Interviewer: What is the target, and where does the binder sit?

Designer: It is the CRISPR-associated endoribonuclease Cas2 from Desulfobacter. The site spans a largely basic helical stretch and a more acidic helix and loop. All structures and binding effects here are computed, not measured.

Interviewer: The target sequence is: MFFLVCFDIVDNRVRYRVVKILKGYGTRVQKSVFECANMTEYKFMKMQSDLEEIIDHGEDTIRYYPLCKHCVGQVEFSGTGNPPNTRAYSVL

The starting antibody Fv is: VH: QVHLQQSGAELMKPGASVKISCKATGYTGGFSFIEWVKQRPGHGLEWLGEIDREDSYTHYNEKFKGKATFTTDTSSNTAYMQLSSLTSEDSAVYYCSRDRLSIFFAYWGQGTSVTVSS VL: DIVMTQATPSIPVTPGESVSISCRSNKSRGDSDGAKRTYWFLQRPGQSPRLLIFRGSNRASGVPDRFSGSGSGTAFTLRISRVEAADVGIYFCLQNYSSLDTFGAGTKLELK

How do we name residues?

Designer: Numbering runs sequentially along each chain. Binder residues are labelled heavy or light, and the rest are the target's, such as R13, Y16, R17 and K20 on the basic side and D50, E53 and D56 on the acidic side.

Interviewer: Take heavy D to E at position 55 and F to R at 104, with light D to P at 31 and R to K at 37. Is this candidate an improvement?

Designer: No, a predicted regression, with no reliable pose. Heavy F104 lies against R13 and R17, so an arginine there may be repelled. We keep the starting design.

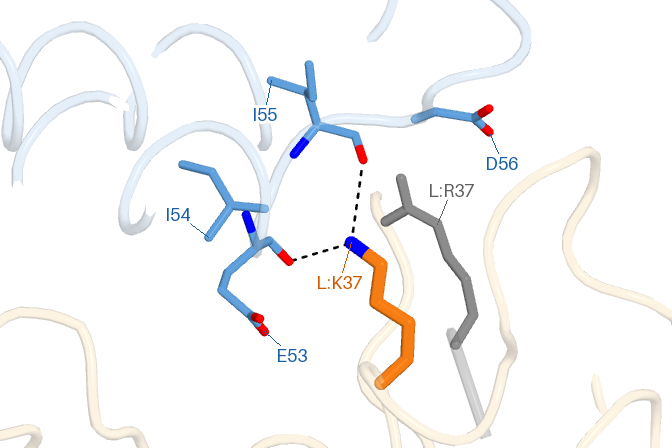
Light R to K at position 37 near target I55 and D56, with old side chains gray, new ones orange and target residues blue. In every panel, a dashed line is a polar contact in that particular model; the text goes by what most predictions agree on, which may be fewer bonds.

Interviewer: What happens with heavy Y to W at position 57 and F to Q at 104, plus light G to Y at 30?

Designer: Predicted binding improves. Heavy W57 covers R13 as well as Y16, and light Y30 reaches H57 and G58, which glycine did not. The added aromatic surface plausibly outweighs heavy Q104's weaker contact with R13 and R17. This becomes the working design.

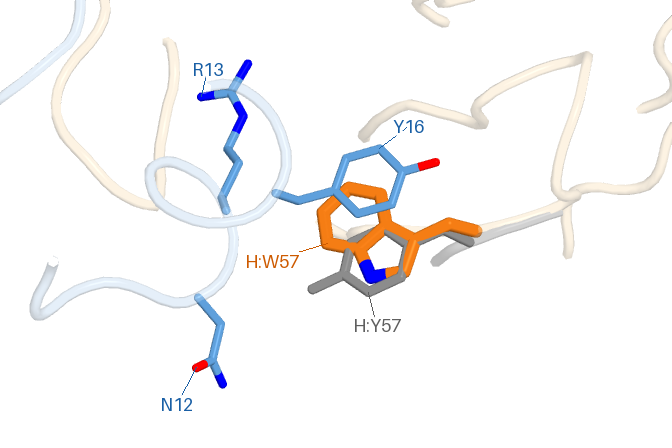
Heavy Y to W at position 57, beside target R13 and Y16.

Interviewer: Consider heavy E to D at position 50, W to M at 57 and D to N at 99. More or less avid binding?

Designer: Far less avid, by prediction, and the pose is uncertain. The edits shorten an acid bridging R13 and R17, neutralize another paired with R17, and remove the ring against Y16. Any could be responsible.

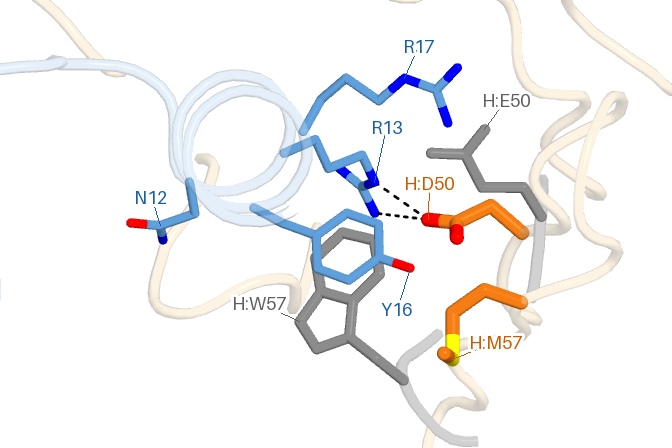
Heavy E to D at position 50 and W to M at 57, near target R13, Y16 and R17.

Interviewer: With heavy F to S at position 31, E to L at 54 and D to S at 55, plus light L to G at 100, would you anticipate weaker binding?

Designer: Yes, weaker binding is expected, with no dependable pose. In the working design, heavy F31 rests on K20, heavy E54 pairs with its charge and heavy D55 hydrogen-bonds to Y16. The replacements probably cannot do those jobs.

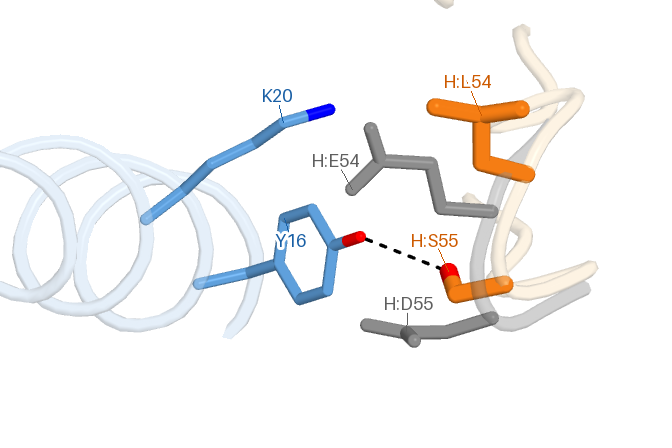
Heavy D to S at position 55 and E to L at 54, near target Y16 and K20.

Interviewer: Try heavy S to T at position 102, with light D to E at 33, K to R at 36 and R to K at 37. Does that strengthen binding?

Designer: Yes, in the model, so all four are carried forward. Heavy T102, a methyl group larger, settles against D50 and I54. Light E33 reaches H57, though it remains near the like-charged D56. Light K37 hydrogen-bonds to the backbone of I54 as well as I55, and light R36 brushes E52, E53 and H57. These small gains may add up.

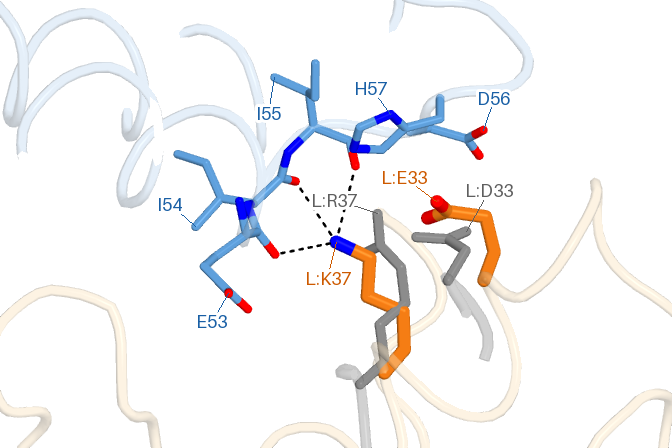
Light R to K at position 37 and D to E at 33, beside target residues E53 to H57.

Interviewer: Take heavy G to T at position 30 and Q to L at 104, with light D to L at 101. An improvement?

Designer: Yes, a predicted improvement, and our new working design. Light L101 gives up a salt bridge to R13, while light N96 gains a hydrogen bond to it. Heavy T30 makes no lasting contact, and heavy L104 only grazes the arginines, like the glutamine before it. The contacts don't clearly explain the gain.

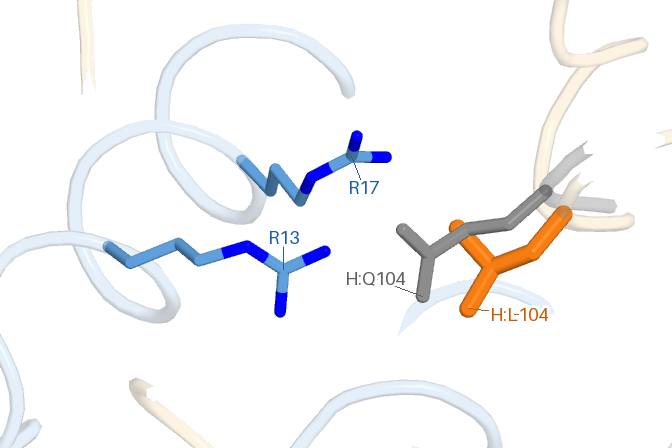
Heavy Q to L at position 104, near target R13 and R17.

Interviewer: What happens with heavy G to S at position 29, D to E at 55 and L to V at 101?

Designer: Predicted binding is roughly unchanged. Heavy E55 keeps its links to Y16 and K20 and adds a salt bridge to K23, while heavy V101 meets I21. Extra contacts bring no net benefit here, so the working design stays.

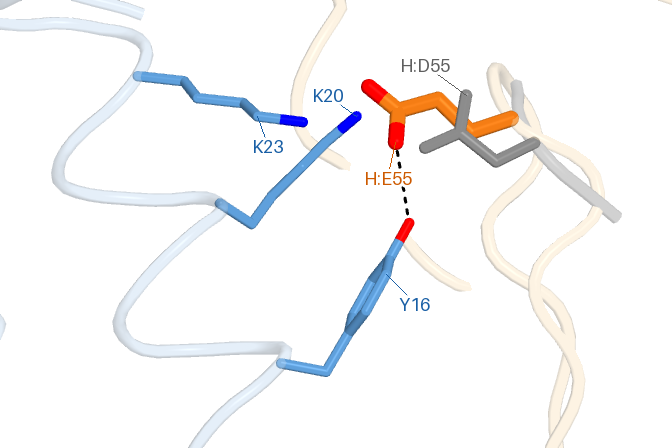
Heavy D to E at position 55, near target Y16, K20 and K23.

Interviewer: Consider heavy F to Y at positions 31 and 33, and D to R at 52. More or less avid?

Designer: Much less avid in the prediction, which finds no trustworthy pose. Heavy D52 hydrogen-bonds to Y16 and pairs with K20, so reversing its charge is a likely culprit, though the new hydroxyls could also matter.

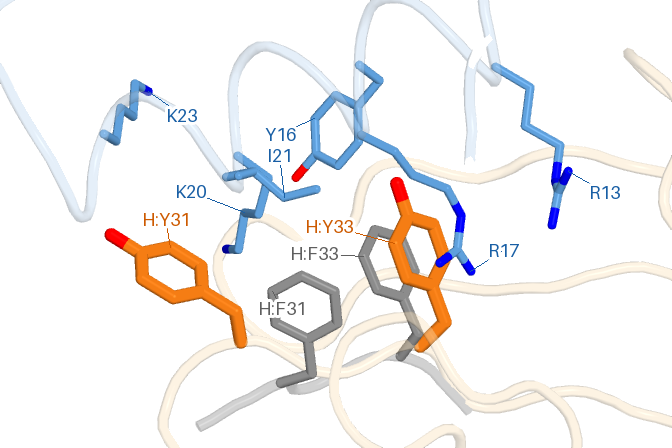
Heavy F to Y at positions 31 and 33, overlaid on the earlier pose near target Y16, R17, K20 and I21.

Interviewer: With heavy F to L at position 33, plus light Y to M at 30 and R to H at 36, would you anticipate weaker binding?

Designer: Yes, that is the prediction. Heavy L33 keeps Y16 but trades R17 for K20. Light M30 only skims H57, where tyrosine covered H57 and G58, and light H36 loses arginine's hydrogen bond to H57. Flat rings and long reach seem useful here.

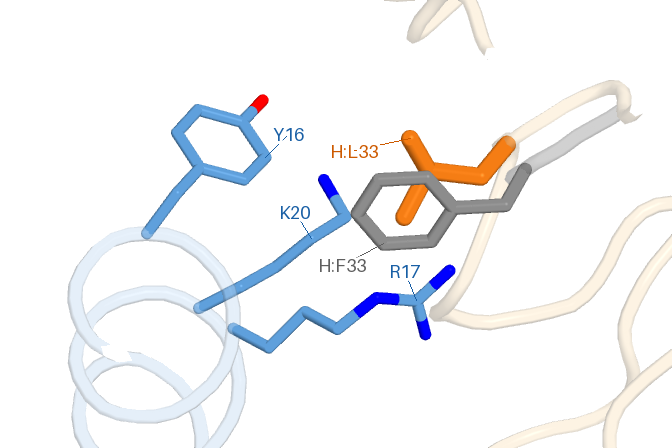
Heavy F to L at position 33, beside target Y16, R17 and K20.

Interviewer: Try heavy D to E at position 55, R to L at 100 and L to V at 101. Does that strengthen binding?

Designer: Yes, computed binding strengthens, and this becomes the working design. Heavy V101 sits against I21 and D50, and light R36 gains a salt bridge to E53, although heavy E55 loosens its hold on Y16 and K20. The edits at heavy 55 and 101 gave no gain alongside heavy S29, which points tentatively to heavy L100. It makes no steady contact, so any effect is presumably indirect.

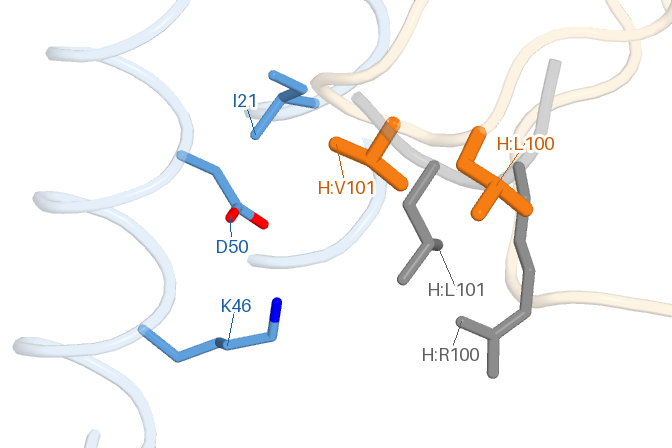
Heavy L to V at position 101 and R to L at 100, near target I21, K46 and D50.

Interviewer: Take heavy E to I at position 50 and D to Y at 52, with light K to R at 37. An improvement?

Designer: No, a large predicted regression. Heavy I50 forfeits the salt bridges to R13 and R17. Heavy Y52 still touches Y16 and K20, but without the hydrogen bond or charge pairing. Light R37 keeps its bond to the I55 backbone, so the lost acids are the likelier cause.

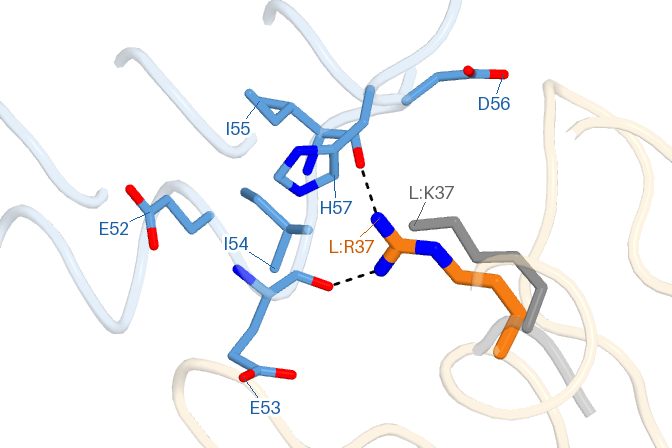
Light K to R at position 37, beside target residues E52 to H57.

Interviewer: What happens with heavy F to Y at position 33, V to F at 101 and T to N at 102?

Designer: Predicted binding gets much weaker. Heavy Y33 keeps the same partners, but heavy F101 loses I21, and heavy N102 retains I54 while losing D50 and E53. Compact, branched side chains may fit this spot better.

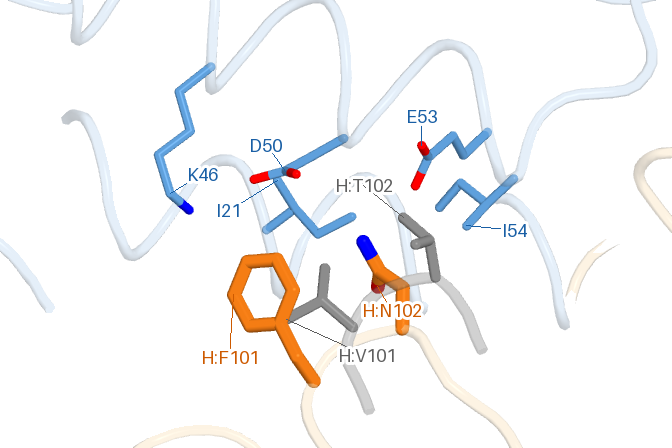
Heavy T to N at position 102 and V to F at 101, near target I21, D50, E53 and I54.

Interviewer: Consider heavy E to D at positions 50 and 54, E to W at 55 and L to Q at 104. More or less avid?

Designer: Far less avid, as modelled. Both shortened acids keep their salt bridges, heavy W55 lies against K20 and K23, and heavy Q104 meets R17. Light R36 loses its pairing with E53 and light S98 its backbone bond to R13, but the contacts hardly explain so large a drop.

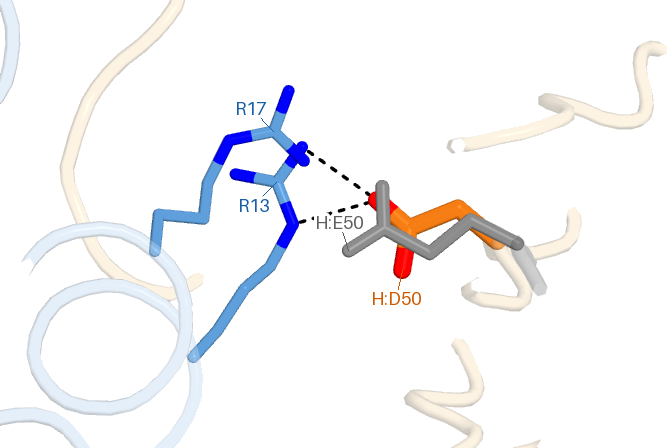
Heavy E to D at position 50, beside target R13 and R17.

Interviewer: With heavy D to G at position 52, plus light R to Y at 36 and S to G at 98, would you anticipate weaker binding?

Designer: Yes, much weaker binding is predicted, and the pose moves. Heavy G52 lets go of Y16 and K20, and light Y36 of E52, E53 and H57. Light G98 keeps the backbone bond to R13 but leaves D11. Both sides of the site apparently lose an anchor.

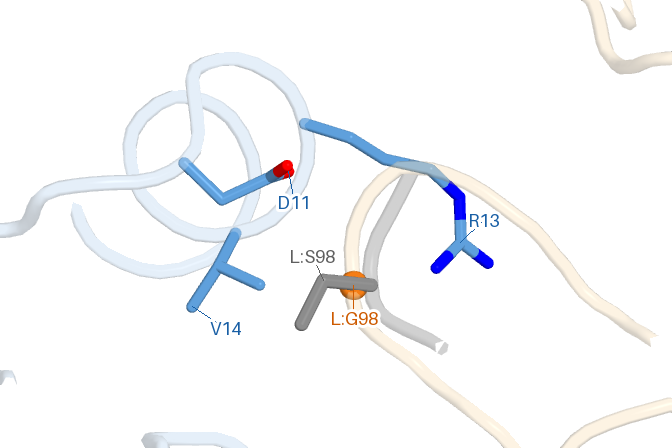
Light S to G at position 98, near target D11, R13 and V14.

Interviewer: Try heavy E to A at position 54, D to F at 99 and L to M at 104. Does that strengthen binding?

Designer: No, computed binding falls sharply. The salt bridges from heavy E54 to K20 and heavy D99 to R17 vanish, and neither heavy F99 nor heavy M104 finds a steady partner. Nonpolar groups seem poor substitutes for these acids.

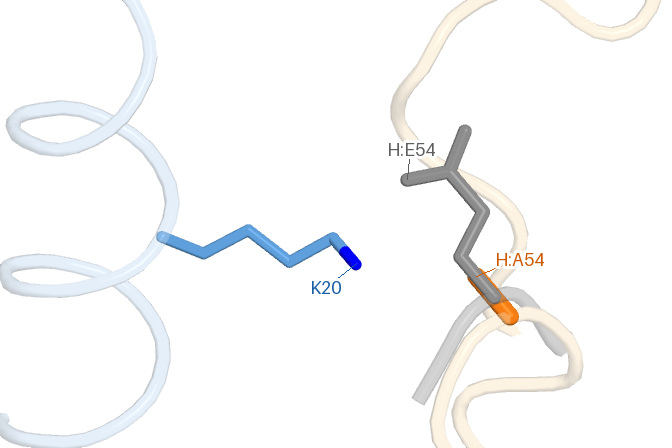
Heavy E to A at position 54, near target K20.

Interviewer: Take heavy F to Y at position 31, E to K at 35 and E to R at 55, with light S to T at 98. An improvement?

Designer: No, a large predicted regression, without a credible pose. Heavy E35 pairs with R17 and heavy E55 lies near K20, so making both positive probably repels the basic helix.

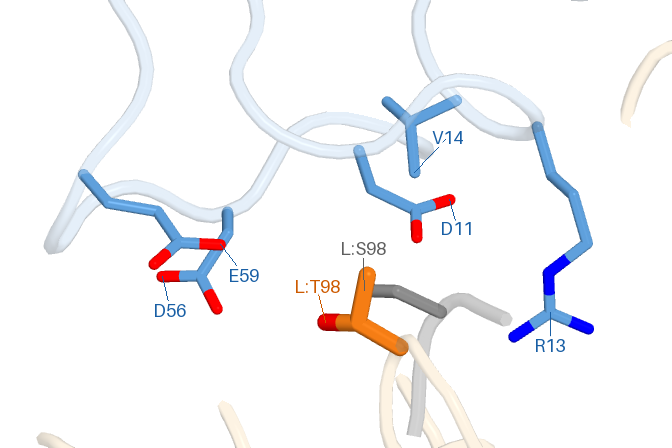
Light S to T at position 98, near target D11, R13 and V14.

Interviewer: What happens with heavy S to G at position 56, plus light R to M at 29 and Y to D at 30?

Designer: Modelled binding gets weaker. Light M29 loses arginine's salt bridge to D56, and light D30 loses the ring's contact with H57 and G58. A more negative loop probably suits this acidic edge poorly.

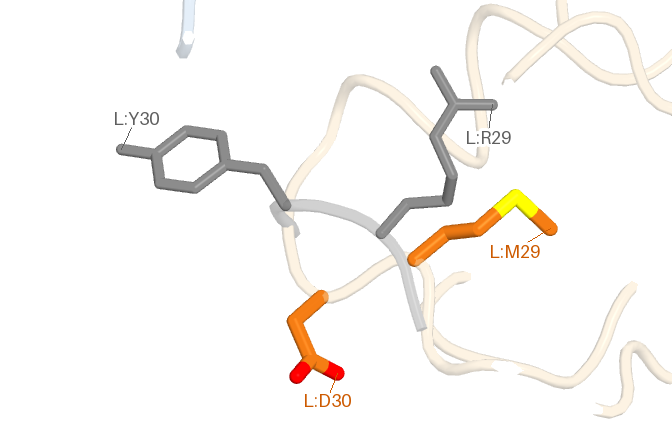
Light Y to D at position 30 and R to M at 29, with the old binder overlaid on the new pose.

Interviewer: Consider heavy F to E at position 31, F to Y at 33 and L to I at 104. More or less avid?

Designer: Less avid, by prediction. Heavy Y33 and heavy I104 keep similar contacts, but heavy E31 makes no lasting contact where phenylalanine rested on K20. A nearby lysine does not guarantee a salt bridge.

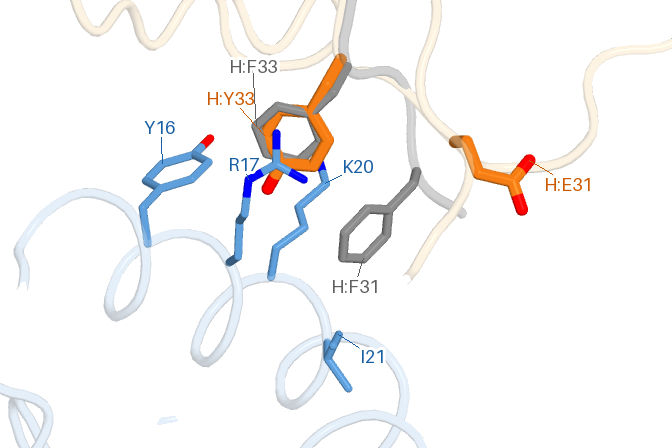
Heavy F to Y at position 33 and F to E at 31, near target Y16, R17, K20 and I21.

Interviewer: Which design comes out best overall?

Designer: The working design that gained heavy E55, L100 and V101. It is predicted to bind far better than the start, with a confidently modelled interface. Its sequence is: VH: QVHLQQSGAELMKPGASVKISCKATGYTGTFSFIEWVKQRPGHGLEWLGEIDREESWTHYNEKFKGKATFTTDTSSNTAYMQLSSLTSEDSAVYYCSRDLVTILFAYWGQGTSVTVSS VL: DIVMTQATPSIPVTPGESVSISCRSNKSRYDSEGARKTYWFLQRPGQSPRLLIFRGSNRASGVPDRFSGSGSGTAFTLRISRVEAADVGIYFCLQNYSSLLTFGAGTKLELK

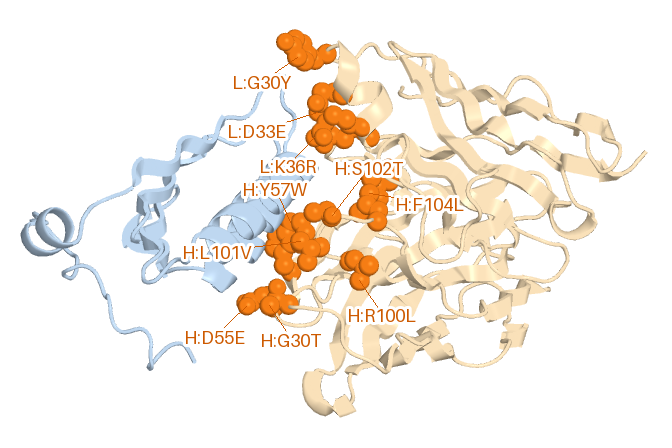
The final complex, with the target pale blue, the binder pale orange and side chains changed from the start as orange spheres.

Interviewer: So what does this target want from a binder?

Designer: The predictions favor acids at heavy 35, 50, 52, 54 and 99, facing R13, R17 and K20, alongside aromatic rings at heavy 31, 33 and 57. They favor compact valine and threonine at heavy 101 and 102, against I21, D50 and I54. On the acidic side, they favor arginines at light 29, 36 and 55 for D56 and E53, and tyrosine at light 30 over H57 and G58.

Avoid adding positive charge opposite the basic helix, stripping those heavy-chain acids or shrinking those rings. Not every salt bridge is needed, as light 101 suggests, and because the edits come in groups, each single position's role remains an inference.